Designing a minibinder for an actinomycete iron-sulfur family protein

The target is an Actinomycetes protein annotated as containing a domain of the high potential iron-sulfur protein family. The sequence used here may be just one domain of it.

Target sequence: MAEELMLFGTPDVPRPEPPKESPGVRRTRRQAGLLAVGVHPLSVVLSSTLRLPEQAAPHDDRRAPGRRCGNCAFRRTNAWGYPKCAFGDGVRASHSAATECRAWWPGCTDHEWKEKADG

Starting binder, a helical design of 90 residues: QSIPEIEEYLEPDERDIFRSLVSFYKNNKGISKKDFVRIVHRQLREYFKEHGYDKEFLKNFIQGVQGEKGKSKTLEEFTEYLFDLFKELL

Computed backbone of the complex, before any changes:
């Protein structure tokens, strides 16, 4: 096998074992489960359930247009460089990765379009 | 569009893969499209197999990177799209 140029890796890394579920993978799976039943993932830090409205973009087709956190005025980057939801003066943000707001997530009922979404 | 804007639509492990692709292109500027596609397609396929990433992961990753701007369905088509994207943006 001719290894011309390498896209990945380092020569001292052992052969990969089958993937084990890391805390980040577990979190992603939990978030996907919530989306599948119409619950916004940020609900995990709220006292009530934040449901996905009918107008939200589909969770299972990132190409489909519609309301998403990425085009929401409240998705803002904090001082540490992590995108969080600023709605409600920080009630939806914590230091946890669980509140890192994914741009592709369907928009919640509090969604507001970013000004000049096309530019 | 920009590389940071694309990354916002990717899950953390997808973002790591995408960043490796960006770095590969930057470190090998001048590479032909044919060589880029051959090398990257093979190594991505092997990487996905080694890490247990299935067809659904591939579909989501391609969608996350290309959005509505690309129509790639296969990994090879996607690597062709990536070359054109990187040549334009980088």
């Amino acid at each position: 096998m001719a290894e011309e140029l390498m896209l990945f890796g380092t020569p001292d890394v052992p052969r990969p074992e089958p993937p084990k579920e890391s805390p980040g993978v577990r979190r992603t799976r939990r978030q996907a489960g919530l989306l599948a039943v119409g619950v916004h993932p940020l609900s995990v830090v709220l006292s009530s359930t934040l449901r996905l409205p009918e107008q939200a973009a589909p969770h299972d087709d990132r190409r489909a247009p519609g309301r998403r956190c990425g085009n929401c005025a409240f998705r803002r980057t904090n001082a540490w460089g992590y995108p969080k939801c600023a709605f409600g003066d920080g009630v939806r943000a914590s230091h946890s990765a669980a509140t890192e707001c994914r741009a592709w997530w369907p928009g919640c009922t509090d969604h507001e379009w970013k000004e000049k979404a096309d530019g | 569009q920009s590389i940071p804007e694309i990354e916002e639509y990717l899950e953390p492990d997808e973002r790591d893969i995408f960043r490796s692709l960006v770095s590969f292109y930057k470190n090998n500027k001048g590479i032909s499209k044919k060589d880029f596609v051959r090398i990257v397609h093979r190594q991505l396929r092997e990487y996905f197999k080694e890490h247990g990433y299935d067809k659904e992961f591939l579909k989501n990753f391609i969608q996350g990177v290309q959005g509505e701007k690309g129509k790639s369905k296969t990994l090879e088509e996607f690597t062709e799209y990536l070359f054109d994207l990187f040549k334009e943006l980088l």

The site consists mostly of loops. It includes a hydrophobic stretch of the target, L5, M6, L7 and F8, and a more polar region where R62, R75 and R102 accompany T28 and W104. All structures and binding outcomes here are computed by a prediction model, not measured.

Each round makes one or more replacements in the parent sequence, meaning the best design so far, and is judged against it. Replacements are always in the binder.

1. What does E14R do in helix 2, where the glutamate forms a salt bridge with target R62? Result: Predicted binding is reduced, and E14 stays. The variant cannot be placed on the target with confidence. A likely reason is that an attractive charge pair becomes two positive side chains facing each other.

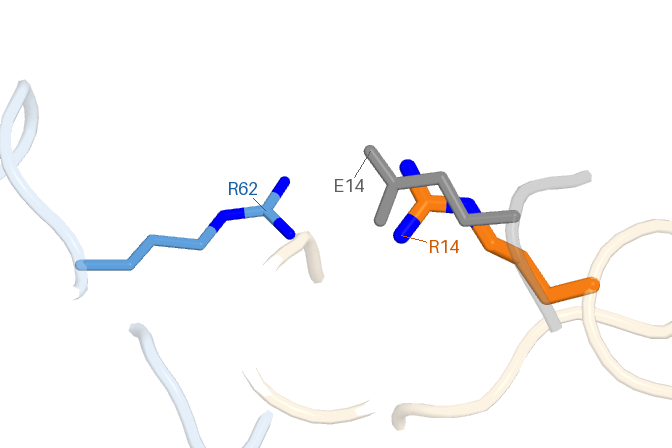
E14R beside target R62, with the variant overlaid on the parent pose; in close-ups the old side chain is gray, the new one orange and target residues blue. These views use one predicted model apiece and draw its polar contacts as dashes; the discussion ignores those that don't recur across predictions.

2. How does E68K fare, at a loop position that only grazes target R63 and P65? Result: It is predicted to be beneficial and enters the parent sequence. K68 forms a salt bridge with target D60 and rests against D61. Elsewhere, binder Y9, D13 and Y53 gain contacts with target R62, S22 and V25, respectively. A positive side chain probably suits these two aspartates better than a negative one.

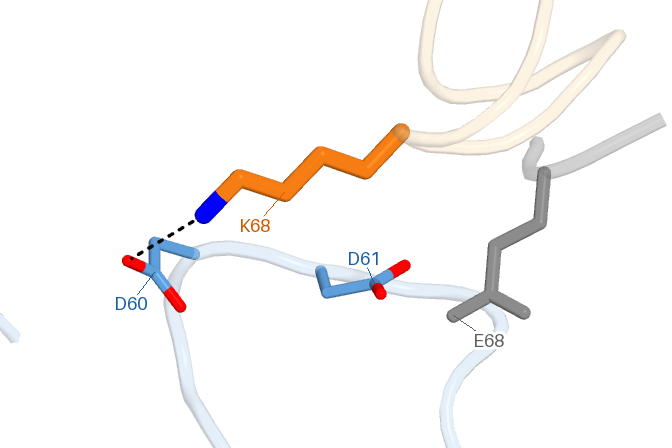
E68K with target D60 and D61, the old binder overlaid on the new pose.

3. What follows from S20H+Q63N, where S20 in helix 2 touches target F8 and Q63 in helix 4 hydrogen bonds to the backbone of target D60? Result: The pair is superior by the score, and both are carried forward. H20 still meets F8, while N63 bonds to the backbone of both D60 and R62. The shorter amide may fit this target loop more closely, but its contribution cannot be separated from the histidine's.

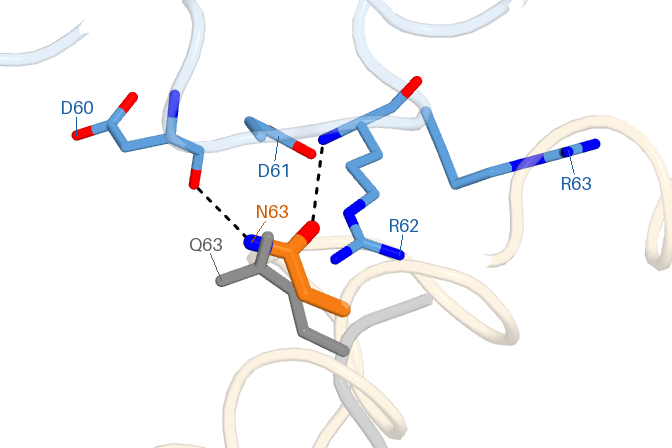
Q63N with target D60, D61, R62 and R63.

4. How does E14R behave in this updated parent sequence, where E14 still pairs with target R62? Result: It is predicted to bind far worse and is dropped. Again no reliable pose emerges, consistent with repulsion between the two arginines.

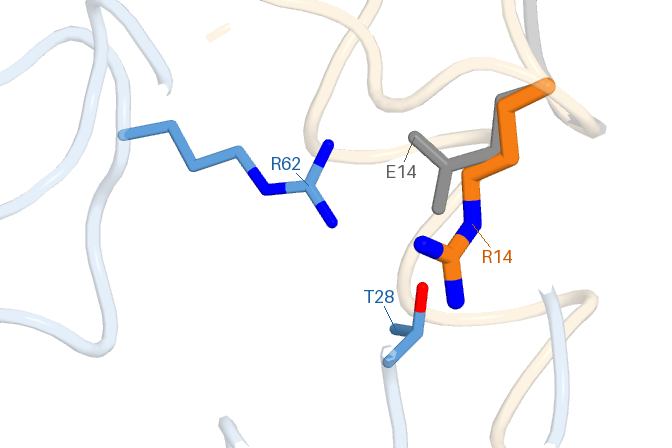
E14R with target T28 and R62, the variant overlaid on the parent pose.

5. What about H20K+K68P, where H20 lies against target F8 and K68 has a salt bridge to target D60 and a backbone hydrogen bond to D61? Result: The variant is inferior by the score, so neither is kept. K20 still touches F8, and P68 sits against target D61 and R63 without either polar link. Binder N63 also trades its bond to D60 for one to D61. Proline lacks both a charge and a backbone NH, which could explain the decline, though K20 may contribute.

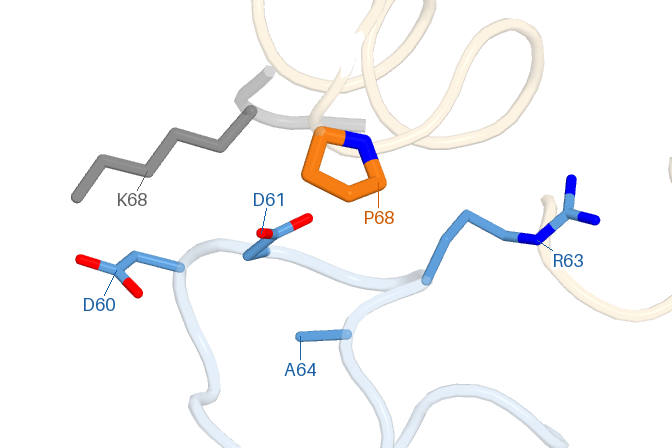
K68P with target D60, D61, R63 and A64.

6. What is the effect of N28Y+G64W, where loop residue N28 contacts target L5 and G64 in helix 4 just brushes target R62 and R63? Result: Predicted binding is greatly reduced, and the parent sequence stands. There is no dependable pose to read contacts from. Tryptophan may be too bulky for a space that held glycine, but either replacement could be responsible.

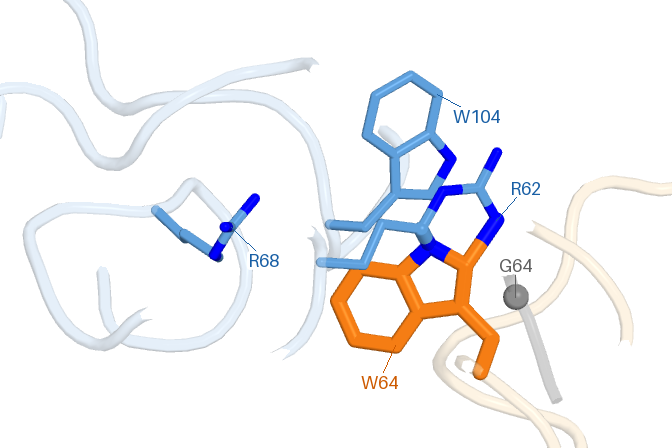
G64W with target R62, R68 and W104.

7. Loop residue E11 hydrogen bonds to target T28 and W104 and forms a salt bridge with R102, while Q66 in helix 4 hardly reaches target R63. What does E11M+Q66E do? Result: It is predicted to be strongly deleterious and is discarded. M11 touches the same target residues but makes none of the polar bonds, and E66 remains peripheral. Binder E8 also loses its salt bridge to target R75. The missing carboxylate at position 11 is a plausible cause, though this pair does not isolate it.

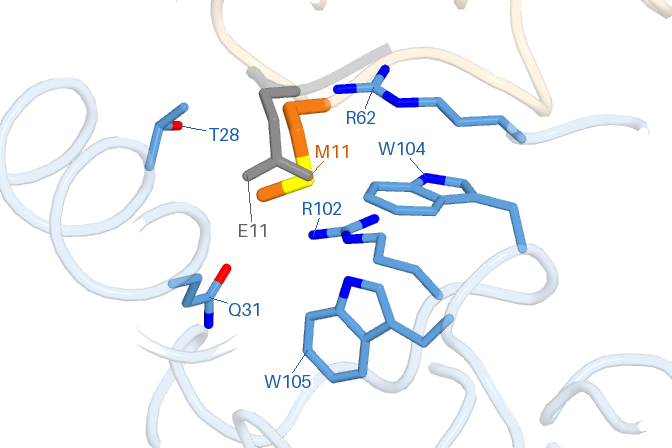
E11M with target T28, R102, W104 and their neighbors.

8. What happens with Y9E in helix 1, where the tyrosine lies against target R63, A103 and W104 and makes a backbone hydrogen bond to R62? Result: The variant is predicted to bind far worse, so Y9 remains. Its position on the target is uncertain. Despite the nearby arginines, a negative charge apparently cannot make up for the packing surface of an aromatic ring.

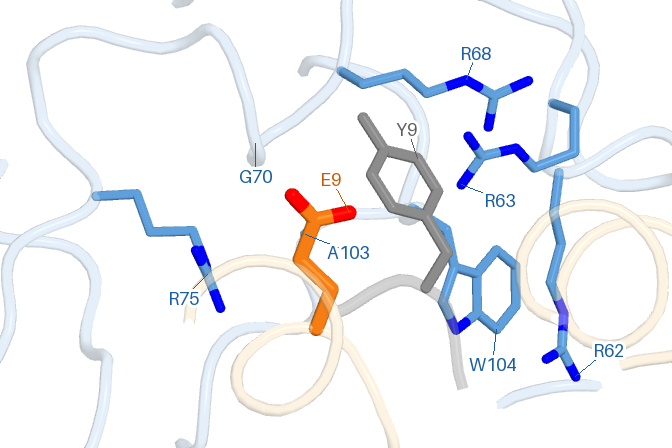
Y9E overlaid on the parent pose, with target residues including R62, R63, A103 and W104.

9. How does E11L+Y47H fare, given that E11 bonds to target T28, R102 and W104, and Y47 in helix 3 leans on target F8? Result: It is far inferior by the score and is not retained. H47 keeps the F8 contact, while L11 touches T28 and W104 without hydrogen bonding. Target R102 loses its salt bridge and now has binder R15, a like charge, close by. That points again to the missing acid, although H47 may share the blame.

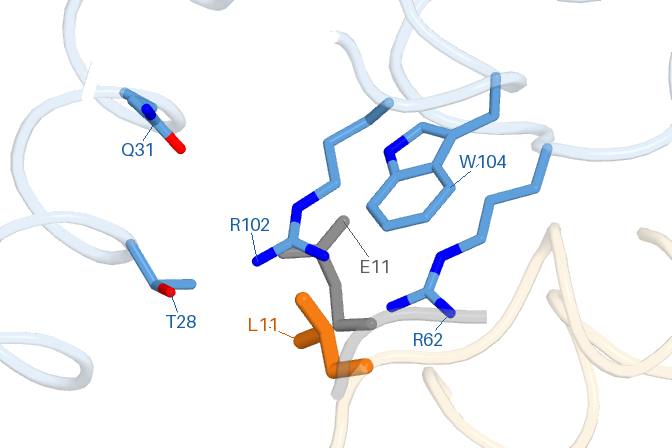
E11L with target T28, Q31, R62, R102 and W104.

10. What does E11D do alone, keeping the charge but shortening the side chain that meets target T28, R102 and W104? Result: It is predicted to be highly damaging, and E11 stays. D11 forms salt bridges with target R62 and R102 and still hydrogen bonds to W104, but it no longer reaches T28 or packs against W104. Glutamate's extra length therefore seems to matter along with its charge.

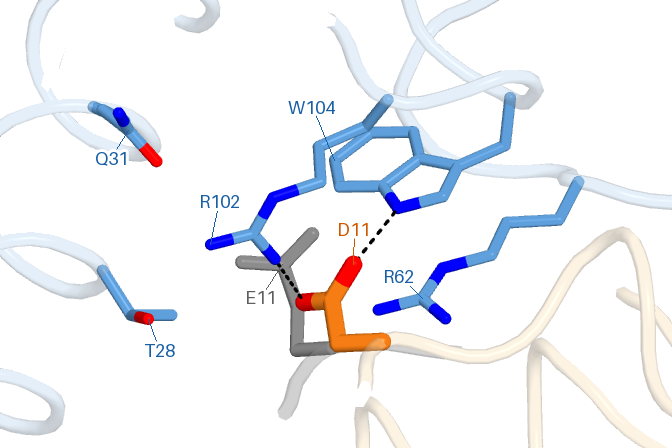
E11D with target T28, Q31, R62, R102 and W104.

11. And what of E14D, the same shortening at the salt bridge with target R62? Result: Predicted binding is sharply reduced, leaving the parent sequence as it is. No trustworthy pose is obtained. Aspartate, one methylene shorter, may be unable to present its charge to R62 from this helix.

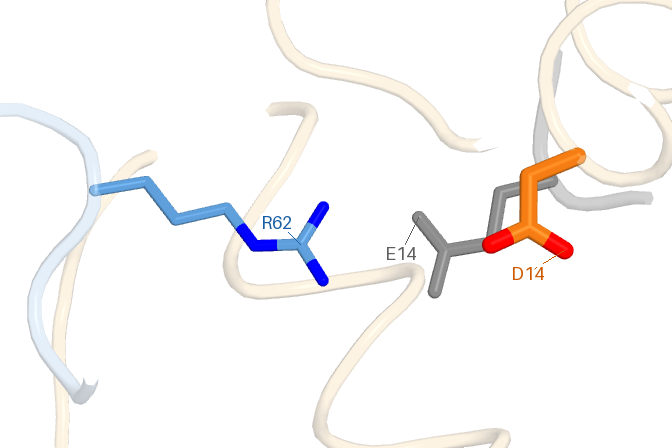
E14D with target R62.

12. What comes of E11Y, which puts an aromatic ring where glutamate bonds to target T28, R102 and W104? Result: The variant is predicted to bind worse and is set aside. Y11 spreads onto target Q31, R62 and W105 and hydrogen bonds to W105. However, the original polar bonds are gone, and binder R15 lies near target R102. The broader contact probably repays only part of that loss.

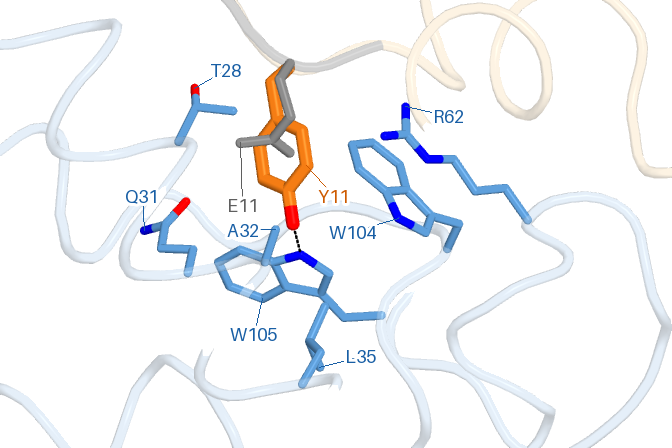
E11Y with target residues including T28, Q31, R62, W104 and W105.

13. What does L21I do in helix 2, where the leucine rests on target L7? Result: Predicted binding is improved, and I21 joins the parent sequence. It contacts the same L7, with small rearrangements around binder Y9 and K68. The different branching may fit more snugly, but the contacts do not clearly explain the gain.

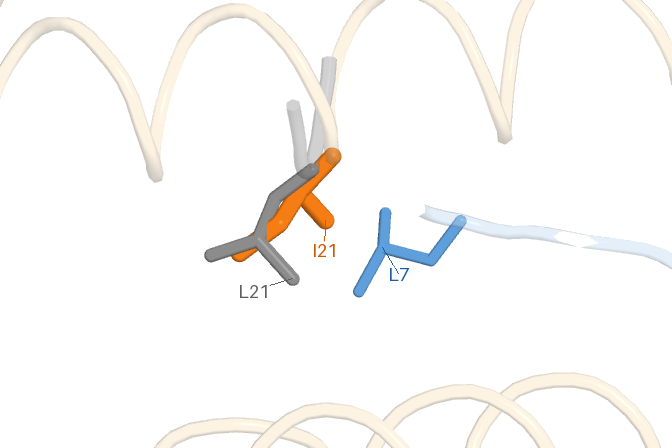
L21I with target L7.

14. How does E11D+N60E fare, where E11 engages target T28, R102 and W104, and N60 in helix 4 only skims target R62? Result: The combination is predicted to be strongly deleterious, and neither is kept. E60 gains a salt bridge to R62, and D11 pairs with R62 and R102 but again lets go of T28. Since E11D alone behaves similarly in round 10, it is the likely cause, and the added charge pair does not rescue it.

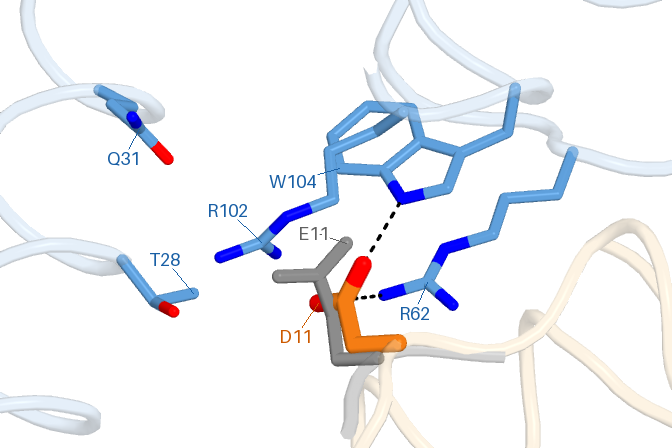
E11D among target T28, Q31, R62, R102 and W104.

15. What is the effect of T79V in helix 5, where the threonine has no persistent contact with the target? Result: Predicted binding is essentially unchanged, and T79 is retained. Valine finds no lasting partner either, as would be expected for a position outside the interface.

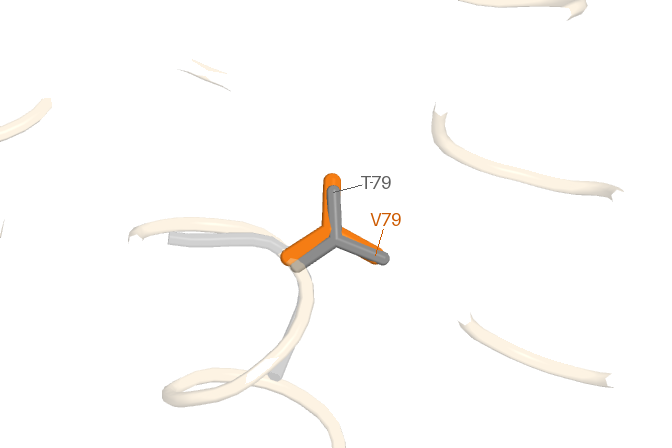
T79V, with no target residue near enough to draw.

16. What follows from Q1E+I17W, where the N-terminal Q1 hydrogen bonds to target R63 and I17 in helix 2 has no consistent target partner? Result: The variant is inferior by the score and is dropped. E1 forms a salt bridge with R63, and W17 lies against target F8 and P16. Meanwhile binder H20 leaves F8 for target P14 and P16, and binder D13 loses its bond to target S22. The tryptophan may disturb an existing fit, though neither replacement is tested alone.

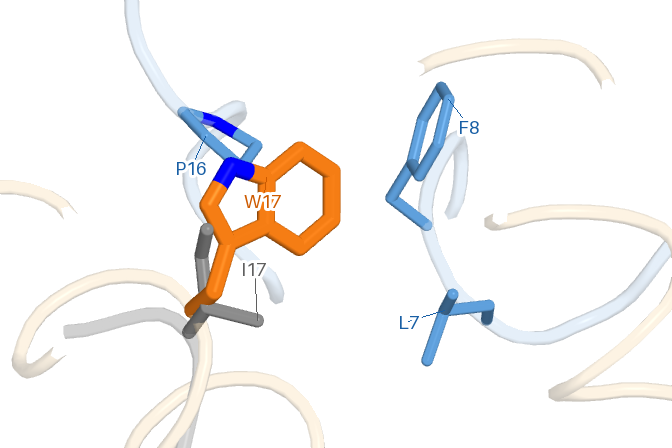
I17W with target L7, F8 and P16.

17. What about F24Y in helix 2, where the ring covers target L5, M6 and L7? Result: It is predicted to be about neutral, and the parent sequence keeps F24. Y24 holds on to L5 and L7, though not M6. The shared aromatic ring probably supplies most of what this position needs.

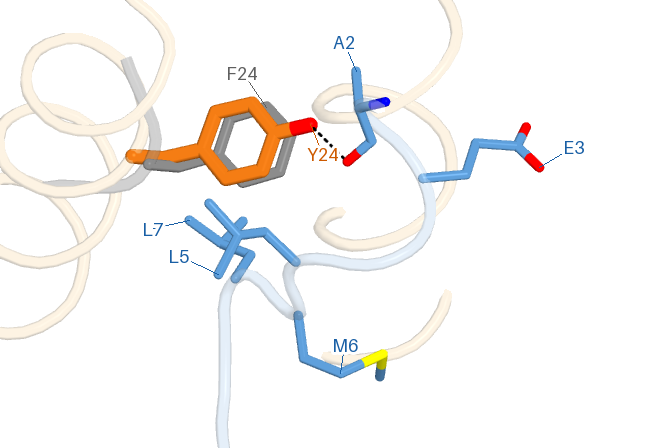
F24Y with target A2, E3, L5, M6 and L7.

18. What does E14L do, putting a hydrophobic side chain in place of the acid paired with target R62? Result: The variant is predicted to bind far worse and is rejected. L14 makes no stable contact, the binder shifts, and its E11 loses the bonds to target T28 and R102. This suggests that the E14 salt bridge also helps hold neighboring interactions in register.

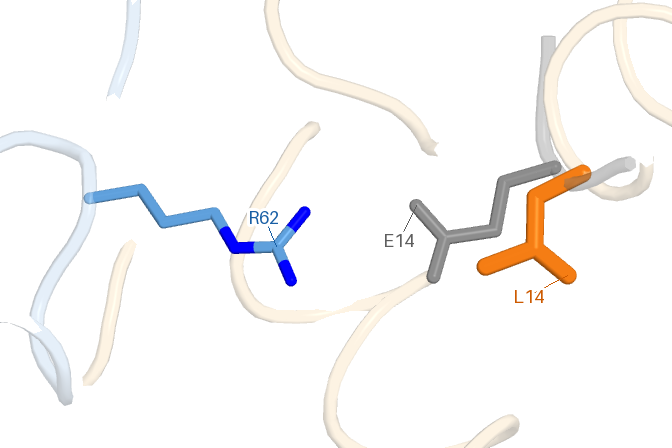
E14L with target R62.

The best design overall is the one from round 13, carrying S20H+L21I+Q63N+E68K. It is predicted to bind far better than the start, with a confidently modelled interface.

Final sequence: QSIPEIEEYLEPDERDIFRHIVSFYKNNKGISKKDFVRIVHRQLREYFKEHGYDKEFLKNFINGVQGKKGKSKTLEEFTEYLFDLFKELL

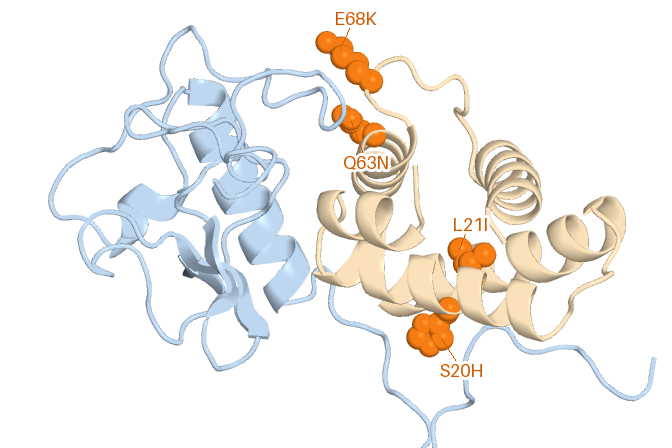
The whole final complex, with the target pale blue, the binder pale orange and side chains that differ from the start as orange spheres.

What does this target want from a binder? In the polar region, the predictions favor glutamate at binder positions 11 and 14, the first reaching target T28, R102 and W104 and the second pairing with R62. Both charge and length appear to count, since even aspartate is a poor substitute. They also favor keeping binder Y9 against target R62, R63 and W104. Near target D60 and D61, the preferred charge reverses, with lysine favored at position 68. Binder N63, which bonds to that loop's backbone, is favored as a pair with H20.

Along target L5 to F8, the predictions favor largely hydrophobic cover, with isoleucine at binder position 21 and phenylalanine or tyrosine at 24. Binder H20, I39, L44 and Y47 complete this surface and Q43 bonds to the target backbone, though their individual importance is untested.

The predictions argue against shortening, neutralizing or reversing the key glutamates, and against trading Y9 for an acid. Less certainly, because they come from paired replacements, they discourage proline at 68 and large aromatics at 17, 28 or 64. Extra contacts or salt bridges do not by themselves improve predicted binding, particularly when established interactions are lost in exchange.